Mutations in an antibody Fv against an Actinomycetes toxin

The starting design was a 233-residue antibody Fv set against the strands and loops of its target, the toxin component of an Actinomycetes toxin-antitoxin system. All structures and binding outcomes here were computed, not measured.

Target: MGFLKSAWKHGFTREDIDHALNNPVTVHYFDGYVIVVGPSRSGHLIEVGVNDDDFVFHAMSAREKFLRRN

Starting design: VH: QVQLVQSGAEVKKPGASVKVSCKASGYTFTDHFINWVRQAPGQGLEWMGWINPANGDINYAQKVQGRVTMTADTSTSTAYMDLRSLRSDDTAVYYCARPKTAYSPGLMAVWGQGTTVTVSS VL: DIVMTQTPLSLSVTPGQPASISCKSSQSLVTRYGFTVLYWYLQKPGQPPQLLIYKVSNRASGVPDRFSGSGSGTDFTLKISRVEAEDVGIYYCMQHKQLPPTFGQGTKVEIK

Backbone model:
């Protein structure tokens, strides 16, 4: 699992991103990437973007459009 | 149509530097990484590194770390690969390549025509 | 580094006959989200590589349906159902699951 520079833009730690990825609430599939919604270590829901090269490219507080179940 | 057009062939002596250009057209330059891949005569393909023109995100292959600089000029939609302290085993065709998918480094879908760099004493 | 091993390294095929190329990776290419980061490229004589197959089995735009990819985990196969003269060149598998991206050593396909 690699990390692109854009993964750090909103200040989430590696540990919080790893926690969300290991405890997914929902996964949204797109062409060439997924958005994983899961909790940080404190339970705050974050959205994590993972591309199909297995790089994290995005992490931020989860937006409402990703909080609905598919 | 998406194109990557590279600069012309170069002949260099050991110890010199070479700077290969890769001009992009037919898409938004800052939406995609640019990879650099080389191929020594009669050999396979070797990845050298990438650059994300949008934010300067760079990754270099360890074999060339310290000798290579990859840059991007968004005003001209041109990526550059500068290889210093050339050795005879740097003789190769150098390719730039753009991924299929925006904001993803890895799936090299569109390739430049290649630039032959010959390093000889 | 993930080592990519291709077999055979050279293949001579009668026109209209099938061809099959194997690629084995030293590690699984499957991500936790089900992507398998395995690609096939064709380098025709005197040309740059061109993308043929992405994510194991998806044909790139403009690639004829006589090309198919399959496999899982560490073992992958490219098949050409009926080889044509324009299919001559060197075929490479490539992984991008882990840096550095690595290529197989290539399989040269010729018409006999």
């Amino acid at each position: 699992m690699g990390f692109l520079k854009s993964a750090w833009k909103h200040g989430f730690t590696r540990e919080d991103i790893d926690h969300a990825l290991n405890n997914p609430v929902t996964v949204h599939y797109f062409d060439g990437y997924v958005i994983v919604v899961g909790p940080s270590r404190s339970g705050h829901l974050i959205e994590v973007g993972v591309n199909d090269d297995d790089f994290v490219f995005h992490a931020m507080s989860a937006r409402e459009k990703f909080l609905r179940r598919n | 149509q998406v194109q990557l057009v590279q600069s012309g062939a170069e002949v260099k002596k050991p110890g010199a530097s070479v700077k290969v250009s890769c001009k992009a057209s037919g898409y938004t330059f800052t939406d995609h990484f640019i990879n650099w891949v080389r191929q020594a005569p009669g050999q396979g393909l070797e990845w050298m590194g990438w650059i994300n023109p949008a934010n300067g995100d760079i990754n270099y292959a360890q074999k060339v770390q310290g000798r290579v600089t990859m840059t991007a000029d968004t005003s001209t939609s041109t990526a550059y690969m500068d290889l210093r302290s050339l050795r005879s085993d740097d003789t190769a065709v150098y390719y730039c390549a753009r991924p299929k998918t925006a904001y993803s480094p890895g799936l090299m879908a569109v390739w430049g025509q290649g630039t032959t760099v010959t390093v000889s004493s | 580094d993930i080592v990519m091993t291709q077999t055979p390294l050279s293949l001579s095929v009668t026109p209209g006959q099938p061809a099959s190329i194997s690629c084995k990776s030293s590690q699984s290419l499957v991500t936790r989200y089900g992507f398998t980061v395995l690609y096939w490229y064709l380098q025709k004589p005197g040309q740059p590589p061109q993308l043929l197959i992405y994510k194991v089995s998806n044909r790139a735009s403009g690639v004829p349906d006589r090309f198919s990819g399959s496999g899982s985990g560490t073992d992958f196969t490219l098949k050409i159902s009926r080889v044509e003269a324009e299919d001559v060149g060197i075929y490479y598998c490539m992984q991008h699951k882990q840096l550095p991206p690595t290529f197989g050593q290539g399989t040269k396909v010729e018409i006999k």

With each chain numbered sequentially, VL Y33 lay on a hydrophobic patch of target V27, V34, V36 and V50, while VH F33, W50 and P105 gathered around target L4. CDR-H3 and several VL residues met the target's acidic stretch, D52 to D54.

In trial 1, the VL H96R variant's predicted affinity decreased. The CDR-L3 histidine had rested against target D53 and F55. The variant could not be placed reliably, but arginine may have been too long for this site despite its complementary charge.

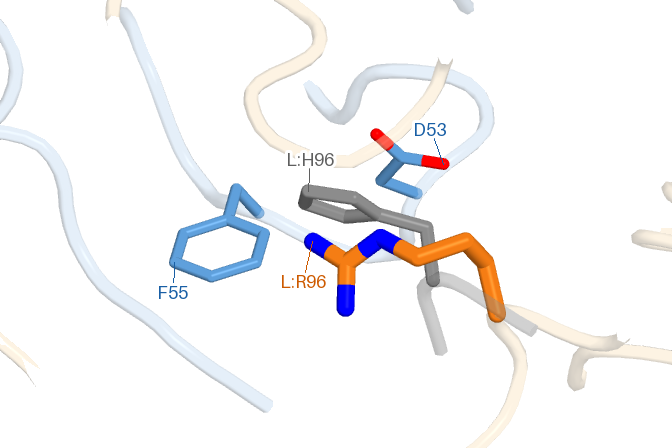
VL H96R beside target D53 and F55, with the old side chain gray, the new one orange and target residues blue. Here and below, any dashes link polar atoms that lie close in one sampled model; the text follows the consensus of the predictions, so the two can differ.

Bearing VL H96S in trial 2, the binder was predicted to bind with about unchanged strength. Serine traded histidine's packing for a hydrogen bond to target D53. VH Y103 gained contact with target Y33, while VH P105 left target F55. These changes apparently balanced, and the start remained the running best.

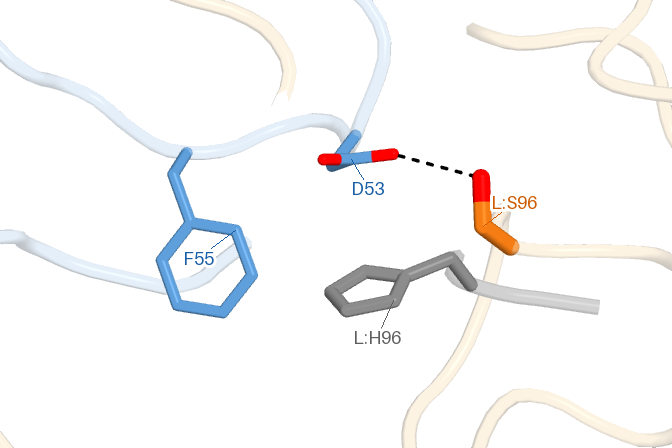
VL H96S with target D53 and F55.

Trial 3, VL Y33K, gave a predicted loss of affinity. The CDR-L1 tyrosine had covered the valine patch and made a backbone hydrogen bond to target Y29. No dependable pose emerged with lysine, whose charge probably suited that nonpolar surface poorly.

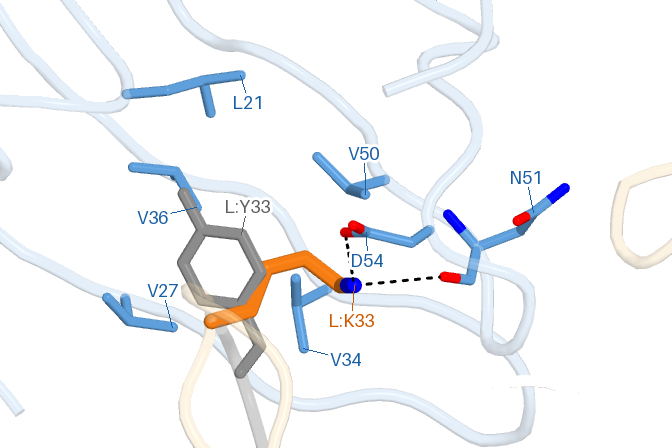
VL Y33K near target V27, V34, V36 and V50.

With VH D57L and VH S104G, the trial 4 binder was expected to bind less avidly than the running best. In CDR-H2, D57 had hydrogen-bonded to the backbone of target K5, as S104 in CDR-H3 had to target D53. Both mutations removed polar groups, but the resulting geometry was uncertain and neither could be blamed alone.

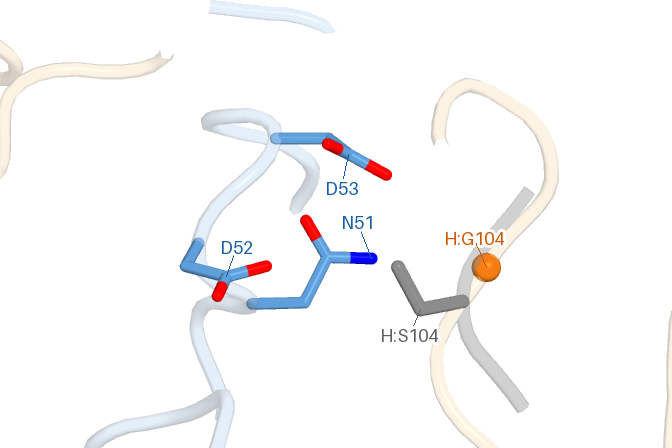
VH S104G laid onto the earlier pose, with target N51, D52 and D53.

When VH F33E was introduced in trial 5, the modelled complex was weaker. The CDR-H1 phenylalanine had leaned on target L4. Glutamate's placement was unresolved, though a carboxylate would be a poor partner for leucine.

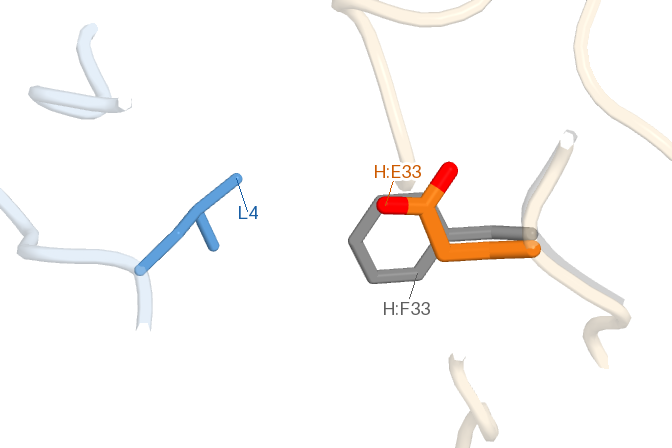
VH F33E laid onto the earlier pose, with target L4.

All told, trial 6's pairing of VH F33I and VL Y33P was predicted to bind more weakly. It removed the rings facing target L4 and the valine patch, and proline may also have strained CDR-L1. The pose was unreliable, and the two effects could not be separated.

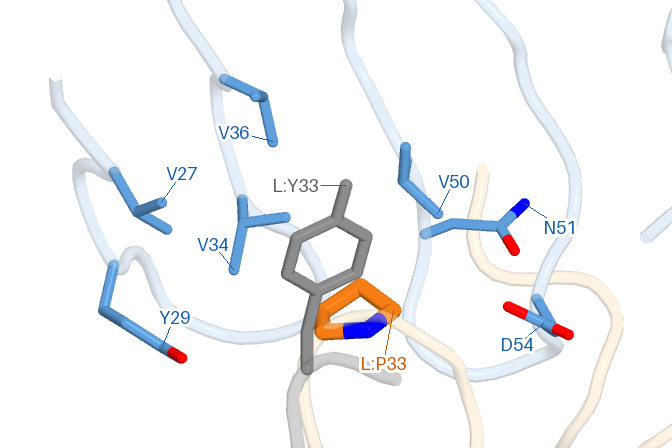
VL Y33P laid onto the earlier pose, near target Y29, V34, V36 and V50.

In trial 7, the VL Y33V variant's computed affinity fell. Its contacts were uncertain, but valine was plausibly too short to span the patch as tyrosine had, suggesting that hydrophobicity alone was insufficient.

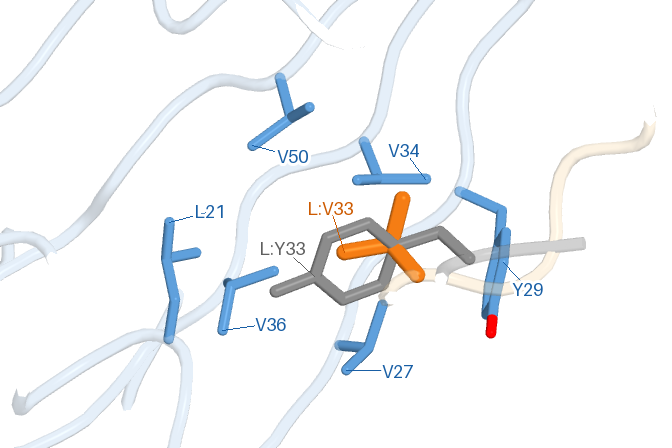
VL Y33V near target V27, V34, V36 and V50.

Carrying VL T31K in trial 8, the binder was predicted to bind less strongly. The CDR-L1 threonine had sat against target D54. Lysine yielded no trustworthy pose despite the nearby acids, so size may have mattered more than charge.

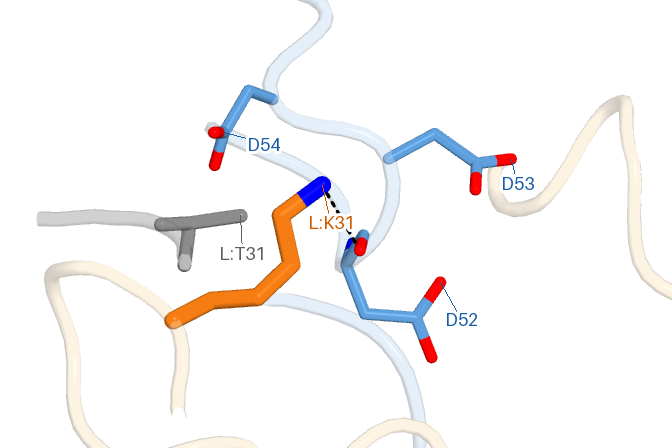
VL T31K with target D52, D53 and D54.

Trial 9, VH K100R with VH P105T, gave a large predicted gain. In CDR-H3, K100 had made no lasting contact, whereas arginine formed a salt bridge with target D31. Threonine kept proline's contact with target L4, lost that with F55, and hydrogen-bonded to D53 through both backbone and side chain, using donors that proline lacks. VH Y103 also met target Y33. Either mutation could have driven the gain, and both entered the running best.

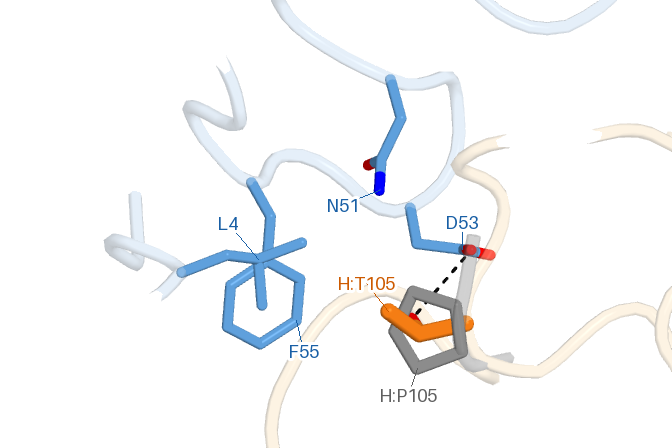
VH P105T with target L4, N51, D53 and F55.

With VH R100H and VL L99I, the trial 10 binder was expected to bind far less avidly than the running best. Histidine lost the salt bridge to target D31, and VH N55 lost a backbone hydrogen bond to target K5. In CDR-L3, isoleucine touched target F55 as leucine had. The missing bridge seemed the likelier cause, although neither mutation was tried alone.

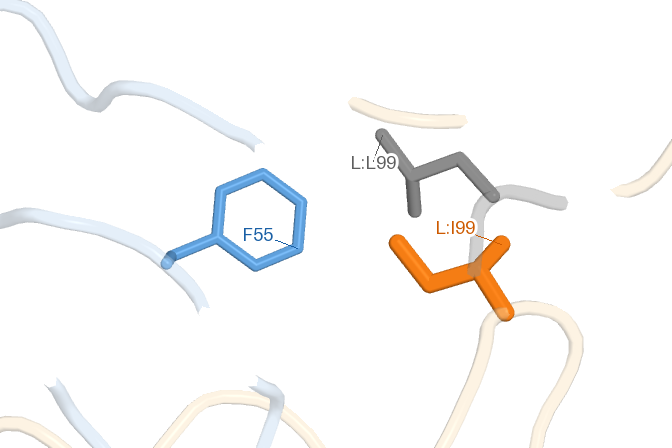
VL L99I with target F55.

When VL T31Y was introduced in trial 11, the modelled complex was far weaker. Threonine's fit against target D54 gave way to no clear arrangement. Like lysine, tyrosine may have been too large here.

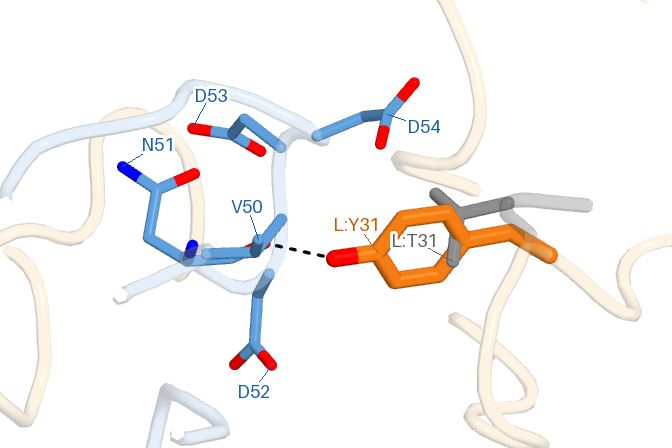
VL T31Y near target D52, D53 and D54.

Overall, trial 12's VH T105L variant was predicted to bind far more weakly. Leucine contacted target L4, D53 and F55 and kept the backbone hydrogen bond to D53, but lost the side-chain one. VL V37 reached target D52, while the bonds from VL Y39 to target D53 and VH N55 to target K5 disappeared. Extra packing apparently could not replace a hydroxyl beside the aspartate.

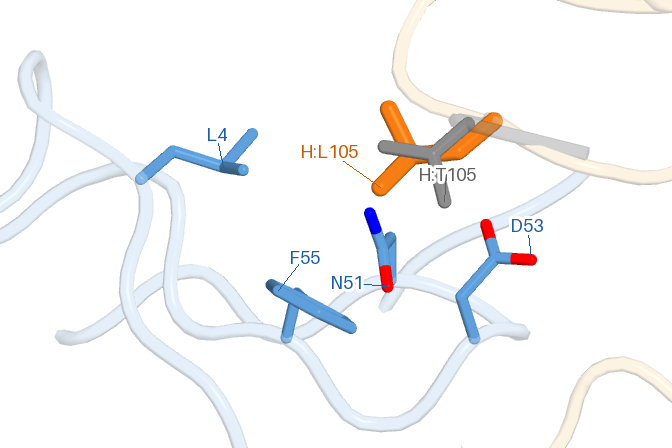
VH T105L with target L4, N51, D53 and F55.

In trial 13, the VL K55H variant's predicted affinity increased. This CDR-L2 position stayed against target D52, exchanging a salt bridge for a hydrogen bond. VH S104 also bonded to D52, VH N55 settled against target K5 and VL F35 against target G32, although VL Y39 lost its bond to target D53. The shorter side chain may have allowed a closer fit, and the mutation was kept.

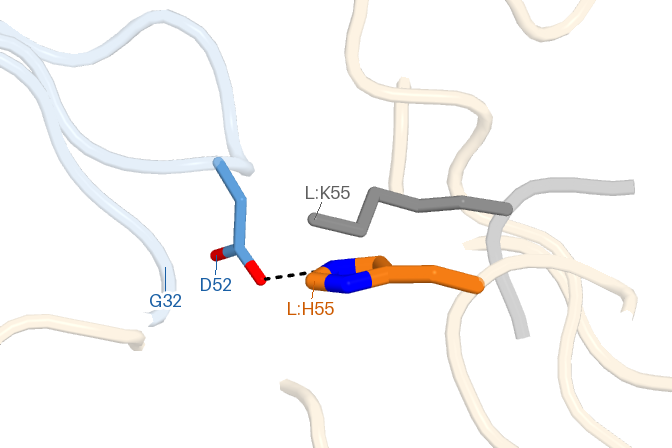
VL K55H with target G32 and D52.

Bearing VH F33R in trial 14, the binder was predicted to bind far less strongly. Arginine replaced packing on target L4 with a salt bridge to D53. Contacts appeared at target D52 and Y29, but VH S104 and T105 lost hydrogen bonds to target D53, and T105 left target L4. The new bridge seemed to disrupt a better existing network.

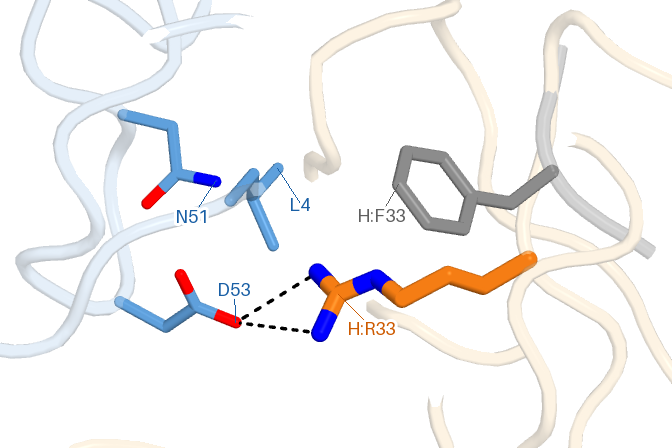
VH F33R with target L4, N51 and D53.

Trial 15, VL F35H, brought a predicted loss. The CDR-L1 phenylalanine had covered target G32, Y33, V34 and D52, whereas histidine only grazed D52. Contacts elsewhere were both gained and lost, but the smaller, more polar ring probably filled this site poorly.

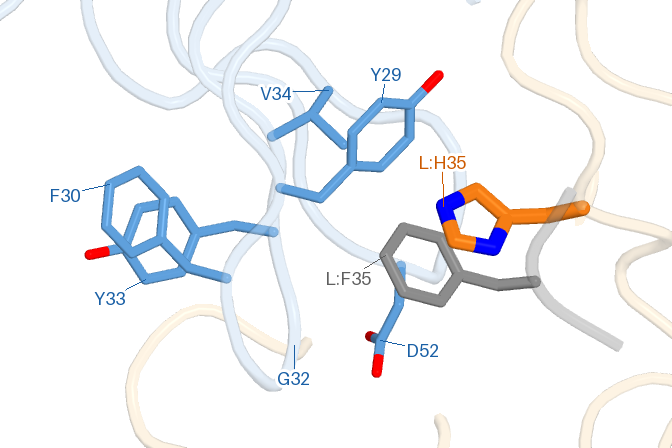
VL F35H near target G32, Y33, V34 and D52.

With VL H96S, the trial 16 binder was expected to bind more avidly than the running best, and replaced it. Histidine had by then been packing against target D52 and D53 and hydrogen-bonding to D53; serine kept only the bond. These contacts did not explain the gain. Because the same mutation was about neutral in trial 2, its benefit probably depended on the intervening changes.

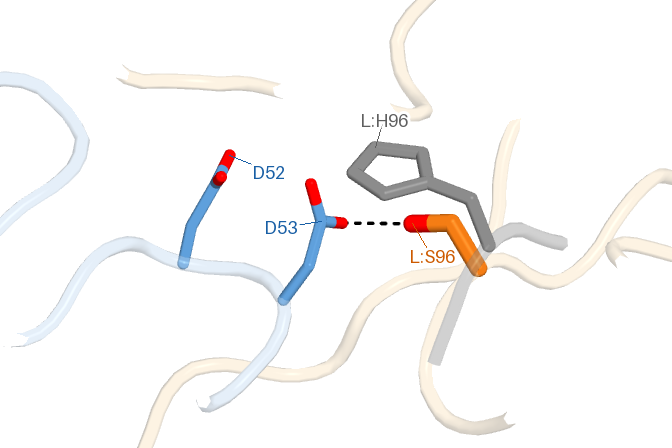
VL H96S with target D52 and D53.

When VH G106S was introduced in trial 17, the modelled complex was about as tight as before. The CDR-H3 glycine's backbone hydrogen bond to target D53 gave way to a glancing contact. Why this cost so little was unclear, and glycine was retained.

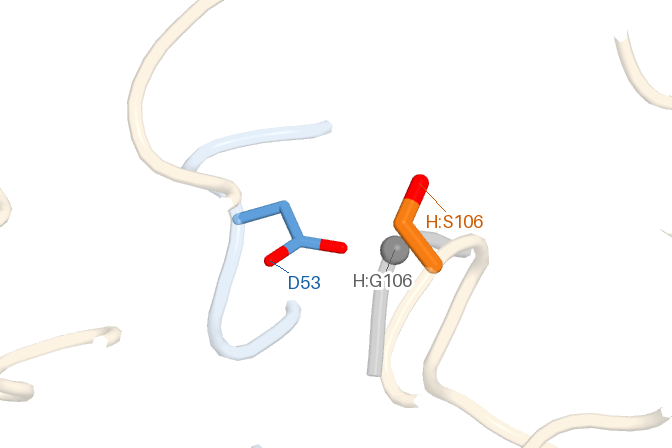
VH G106S with target D53.

The best design overall carried VH K100R, VH P105T, VL K55H and VL H96S. It had a confidently modelled interface and was predicted to bind far better than the start.

Final design: VH: QVQLVQSGAEVKKPGASVKVSCKASGYTFTDHFINWVRQAPGQGLEWMGWINPANGDINYAQKVQGRVTMTADTSTSTAYMDLRSLRSDDTAVYYCARPRTAYSTGLMAVWGQGTTVTVSS VL: DIVMTQTPLSLSVTPGQPASISCKSSQSLVTRYGFTVLYWYLQKPGQPPQLLIYHVSNRASGVPDRFSGSGSGTDFTLKISRVEAEDVGIYYCMQSKQLPPTFGQGTKVEIK

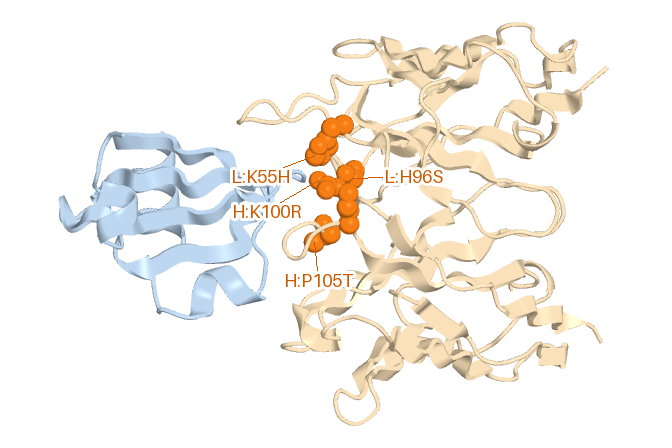
The final complex, with the target pale blue, the binder pale orange and side chains that differ from the start as orange spheres.

Against this target, the predictions favored compact hydrogen-bonding side chains around the acidic loop: VH T105 and VL S96 at target D53, and VH S104 and VL H55 at target D52. They favored aromatic rings on the nonpolar surfaces, with VL Y33 on the valine patch, VL F35 by target Y33 and V34, and VH F33 on target L4. VH R100 reaching target D31 also appeared useful, though it was never isolated. They disfavored long cationic residues at VL 31 and VL 96, bulk at VL 31, leucine at VH 105, and smaller or charged replacements for those rings.